The target is an Imm8 family immunity protein from Pirellulaceae.

Target sequence: MRAEIHHLESNDHVDWNAFLQYQSPDPYDDFGWFHLTVGATDVLGGNDFQVCVATPRAVGRIKHDKFVPGILVDQYDAATVEKAIRDRVESVCGHSWEELVGQLRVFMQWEYEGMAGS

Starting nanobody, numbered sequentially along the chain: QVQLQESGGGLVQAGGSLRLSCAASGRTENIIFMGWFRQAPGKEREFVAAVVWDDGKTYYADSVKGRFTISRDNAKNTVFLQMNSLKPEDTAVYYCAGFLAVSSSSPGPENAYWGKGTQVTVSS

All structures and binding effects described here were computed, and none should be taken as an experimental result.

## Variant 1: A112->K

The first change replaced A112 in the nanobody's CDR3. Its contacts were unknown, since the starting design could not be placed reliably on the target. The variant was predicted to bind far more tightly and became the working design. K112 hydrogen-bonded to the backbone of target H64 and F67 and lay against D65 and V68. A long side chain ending in an amine can reach exposed carbonyls, which probably anchored CDR3 to this loop.

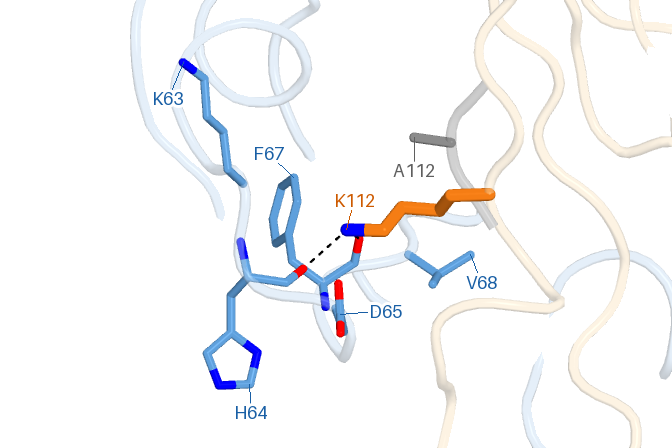
A112->K beside target H64, D65, F67 and V68, with the old side chain gray, the new one orange and target residues blue. These views use one predicted model apiece and draw its polar contacts as dashes; only those that persist from model to model count as bonds in the text.

## Variant 2: A50->G, L100->I, S103->T

A50 in CDR2 had grazed target L72, while L100 and S103 in CDR3 had brushed target V68 and E113, respectively. Changed together, they underperformed badly in silico, and the variant was dropped. No dependable pose remained. Such light contacts did not explain the loss, though glycine or the β-branched replacements may have disturbed the nanobody's own conformation.

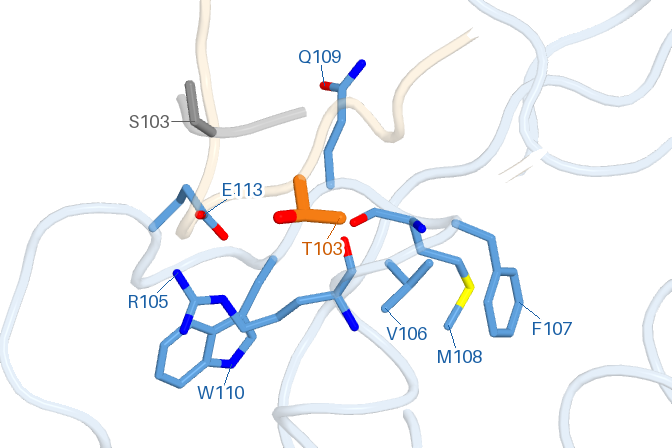
S103->T, laid onto the earlier pose, near target R105, V106 and E113.

## Variant 3: I31->M, Y59->F

I31 in CDR1 had only skimmed target V106. Y59 in CDR2 had rested on target L72, V73 and D74, with a hydrogen bond to the L72 backbone. Predicted binding was about the same, and neither change was kept. M31 found no lasting partner, while F59 lost the hydrogen bond but retained the packing and added target P56. The ring seemed to matter more here than the hydroxyl.

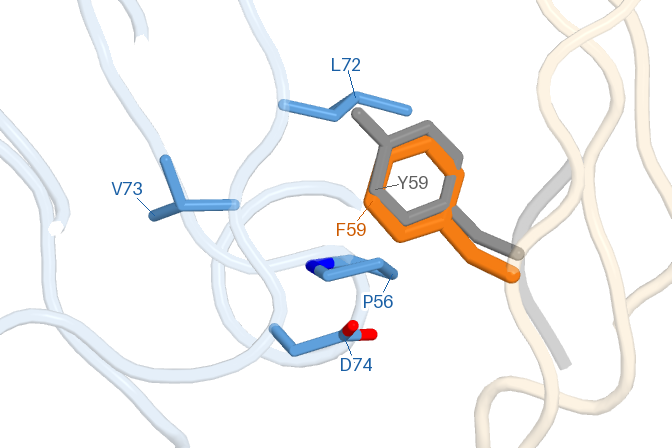
Y59->F with target P56, L72, V73 and D74.

## Variant 4: F33->M, A101->W, S106->Y

F33 in CDR1 had lain against target P69 and L72. In CDR3, A101 had contacted target V106, and S106 had hydrogen-bonded to target K66. This combination was predicted to bind far more weakly and was discarded. It had no credible pose. Losing the ring at 33 or crowding two small-residue sites with aromatics could each have been responsible.

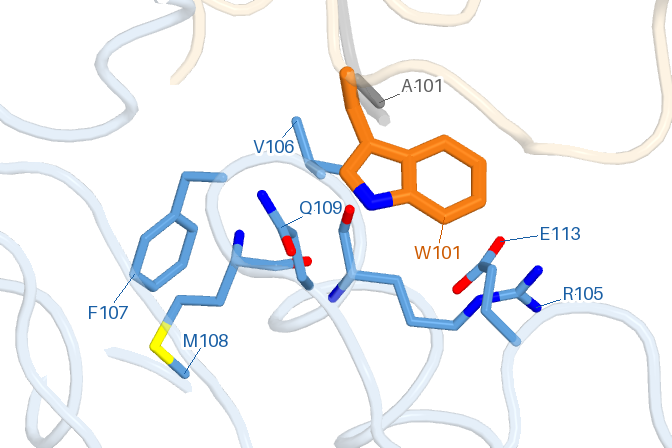
A101->W, laid onto the earlier pose, near target R105, V106 and F107.

## Variant 5: S103->T, K112->F

S103 had been just within reach of target E113, and K112 had held the backbone of target H64 and F67. The variant underperformed in silico, so the working design stood. T103 made no consistent contact, and F112 leaned on target V59, H64 and V68 without hydrogen bonding. The nanobody shifted, gaining some contacts and losing others. Hydrophobic packing apparently could not replace the lysine's polar anchor, although the threonine's share was not separated.

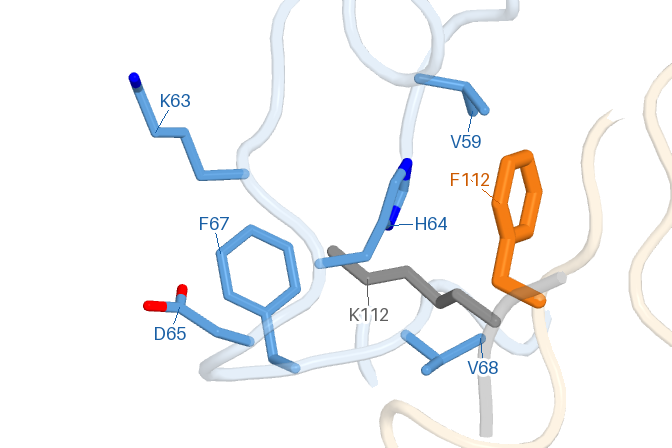
K112->F with target V59, H64, D65, F67 and V68.

## Variant 6: S103->Y, K112->L

The same positions changed again, replacing the serine near target E113 and the lysine bonded to the target's H64–F67 loop. Binding was predicted to be weaker, and the pair was set aside. Y103 settled against target R105 and E113 and made a backbone hydrogen bond to R105, but L112 had no stable contact. The missing amine at 112 was again the likely cost.

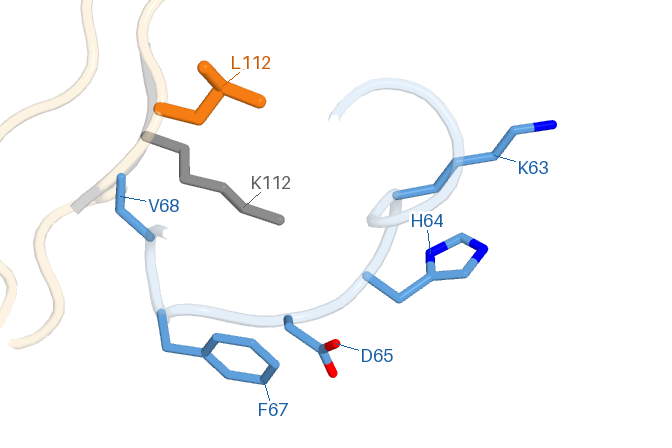
K112->L with target H64, D65, F67 and V68.

## Variant 7: I32->L, F33->Y

In CDR1, I32 had touched target G70, V106 and F107, and F33 had covered target P69 and L72. This variant outperformed the working design in silico and replaced it. L32 kept V106 and F107, while Y33 packed against target V68 and L72 and hydrogen-bonded to the P69 backbone. Elsewhere, nanobody F47, V102 and S103 picked up contacts with target R57, V106 and R105, respectively. The hydroxyl plausibly added a polar attachment without sacrificing the ring, but leucine may also have helped.

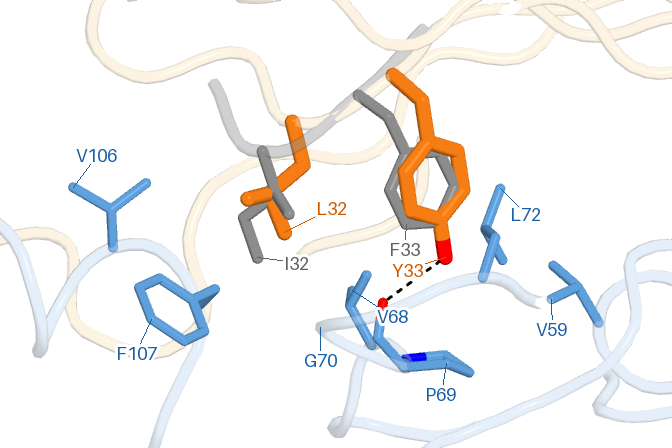
I32->L and F33->Y with target V68, P69, L72, V106 and F107.

## Variant 8: Y33->L

Y33, which had lain on target V68 and L72 and bonded to the P69 backbone, was changed alone. Predicted binding became far weaker, and tyrosine stayed. The variant could not be placed with confidence. Hydrophobicity alone was evidently insufficient, and since phenylalanine had supported a pose, the site probably needed a flat aromatic ring.

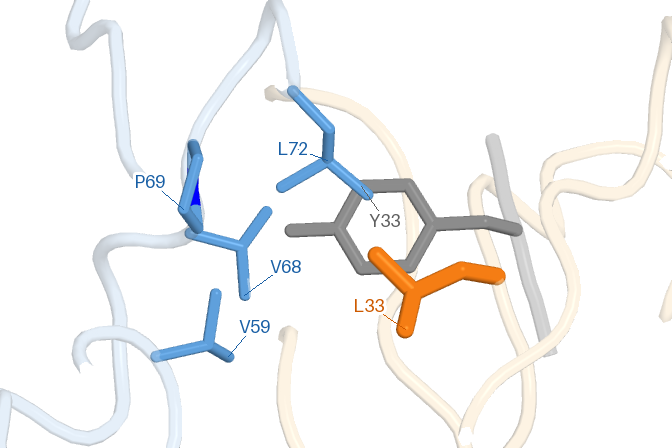
Y33->L with target V59, V68, P69 and L72.

## Variant 9: Y33->I, N111->E

Another replacement of Y33, the ring beside target V68, P69 and L72, accompanied a change at N111 in CDR3, which had lightly touched target K66 and V68. The pair underperformed by a wide margin in silico and was not retained. Again no reliable pose emerged. Losing the ring could have been enough, leaving the glutamate's effect unknown.

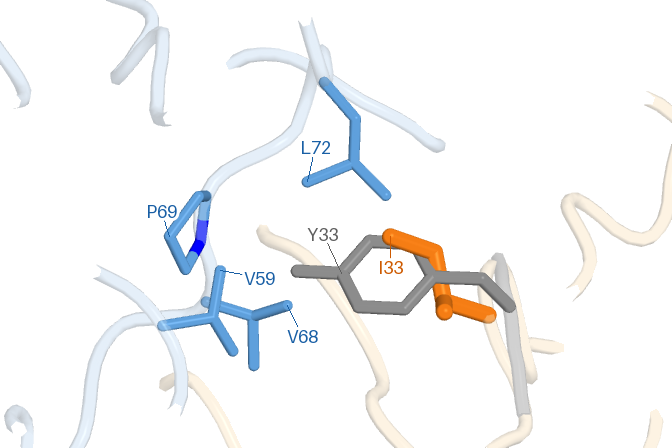
Y33->I, laid onto the earlier pose, with target V68, P69 and L72.

## Variant 10: Y59->W, S103->R

Y59 had spanned target P56, L72, V73 and D74 and bonded to the L72 backbone, while S103 now rested on target R105 and E113. The variant was predicted to bind much more weakly and was dropped. W59 kept the packing without the hydrogen bond, R103 touched target V106 instead, and nanobody D54 lost its salt bridge to target R88. Phenylalanine had tolerably lost that same hydrogen bond, so the indole's bulk or a positive charge near R105 seemed likelier causes.

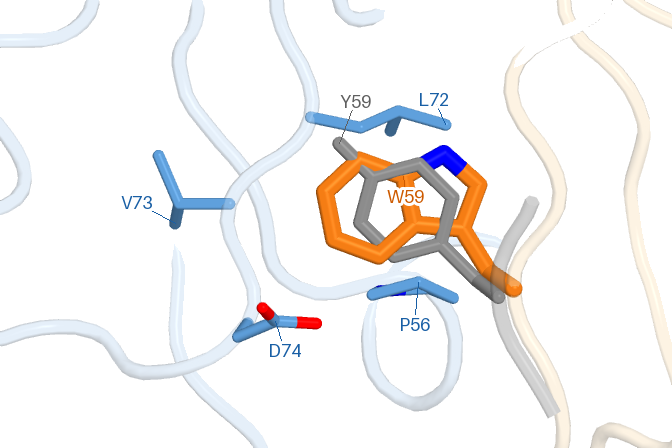
Y59->W with target P56, L72, V73 and D74.

## Variant 11: L32->I, F99->S, L100->P

L32 had contacted target V106 and F107. In CDR3, F99 had pressed against target V59 and V68, and L100 had grazed V68. In silico the variant underperformed severely, leaving the working design unchanged. I32 regained target G70 and P100 met V68, but S99 hardly reached the target. The pose moved, and nanobody D54 again lost target R88. Isoleucine had been workable earlier, so suspicion fell on the lost ring at 99 or proline's constraint on the loop.

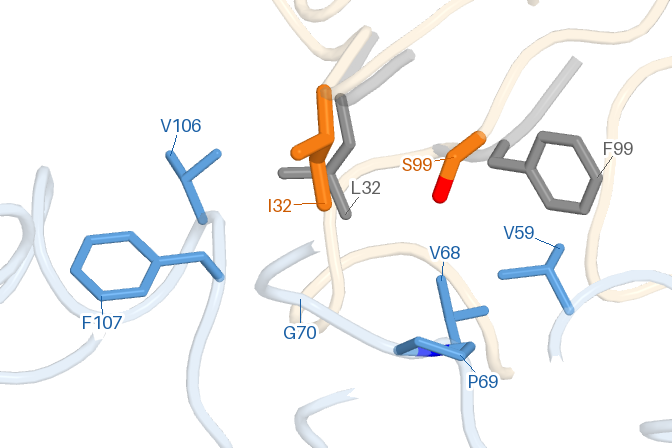
L32->I and F99->S with target V59, V68, G70, V106 and F107.

## Variant 12: V52->T, P107->G, E110->R

V52 in CDR2 had brushed target L72, and neither P107 nor E110 in CDR3 had engaged the target consistently. The variant was predicted to bind more tightly, and all three changes were carried forward. T52 and G107 made only glancing contacts. R110 stretched along target V68, F107 and M108 and hydrogen-bonded to the backbone of R105 and M108, although nanobody V102 and S103 lost contacts. Arginine, with a stalk for packing and a guanidinium for carbonyls, looked the likeliest contributor, but it was not introduced alone.

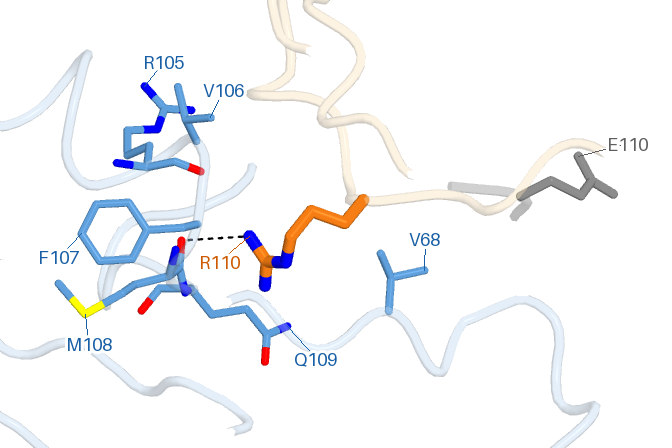
E110->R, with the old binder laid onto the new pose, beside target V68, R105, F107 and M108.

## Variant 13: R110->L

This single change removed the arginine that had linked target V68 with the R105–M108 stretch. Predicted binding weakened sharply, so R110 was kept. L110 touched only V68, suggesting that the site depended on arginine's reach and hydrogen bonding.

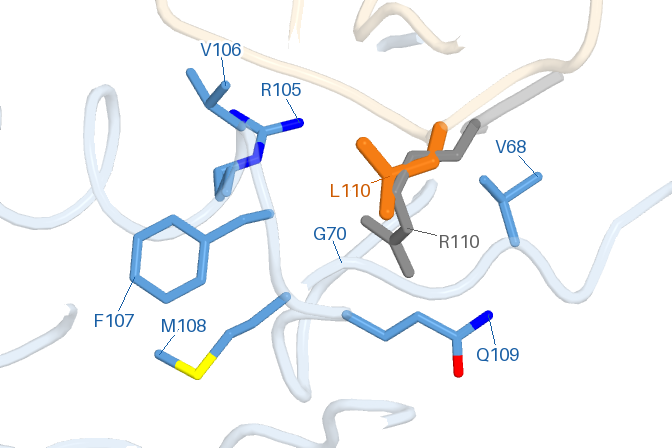
R110->L with target V68, R105, F107 and M108.

## Variant 14: N30->Y, Y33->F

N30 in CDR1 had rested on target V106, while Y33 had packed against target P69 and L72 and bonded to the P69 backbone. The pair underperformed in silico and was not adopted. Y30 still touched V106, and F33 kept the packing but lost the hydrogen bond. Nanobody K112 gained a bond to the target V59 backbone. The result fitted a useful hydroxyl at 33, though a penalty from Y30 remained possible.

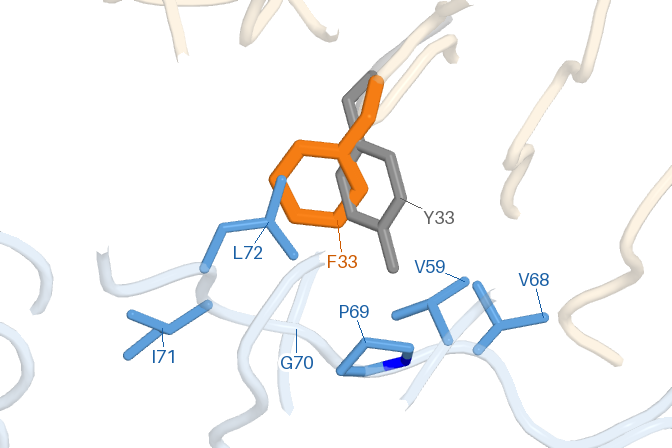
Y33->F with target V68, P69, G70 and L72.

## Variant 15: S103->T, P109->E

Neither S103 nor P109 in CDR3 had a persistent target contact at this stage. With both changed, the variant was predicted to bind more tightly and became the working design. T103 packed against target R105, E109 formed a salt bridge with target K66, and the backbone of nanobody G108 hydrogen-bonded to target E113. Charge pairing and a loop freed of proline were plausible reasons. Threonine's success here also suggested that it had not been solely responsible for variants 2 and 5.

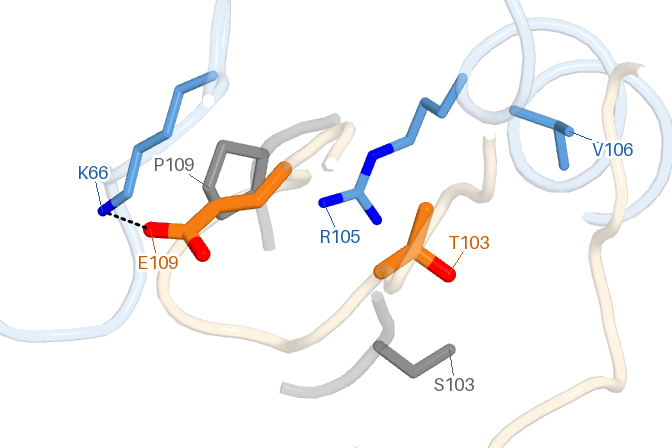
S103->T and P109->E with target K66, R105 and V106.

## What the target wants

Variant 15 was the best design overall, with a confidently modelled interface and far tighter predicted binding than the start.

Final sequence: QVQLQESGGGLVQAGGSLRLSCAASGRTENILYMGWFRQAPGKEREFVAAVTWDDGKTYYADSVKGRFTISRDNAKNTVFLQMNSLKPEDTAVYYCAGFLAVTSSSGGERNKYWGKGTQVTVSS

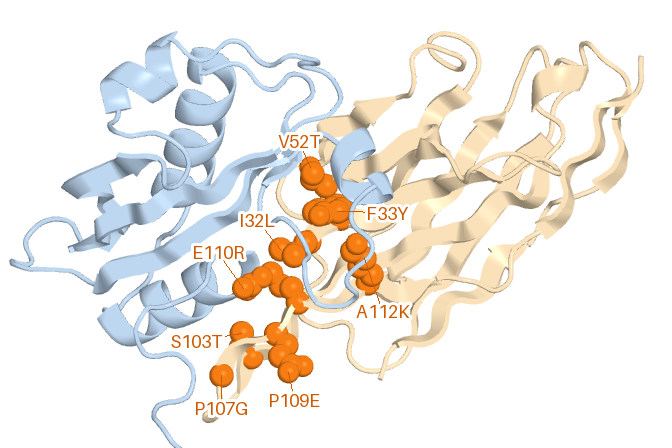
The final complex, with the target pale blue, the nanobody pale orange and side chains that differ from the start as orange spheres.

The predictions favored long, basic side chains that hydrogen-bond to target backbone: nanobody K112 at the I62–F67 loop and R110 at R105 and M108. They also favored an aromatic ring at nanobody position 33, preferably tyrosine, against target P69 and L72. Single changes gave the firmest support for these three positions.

On less direct evidence, the favored nanobody had tyrosine or phenylalanine at 59 over target P56 and L72–D74, F99 against target V59 and V68, and L32 and a small A101 against target V106. Its acidic D54 and E109 paired with target R88 and K66.

The predictions argued against aliphatic residues at 33 and hydrophobic replacements at 110 or 112. Tryptophan at 59 or 101, arginine at 103, serine at 99 and proline at 100 also warranted caution, though each was tested only alongside other changes.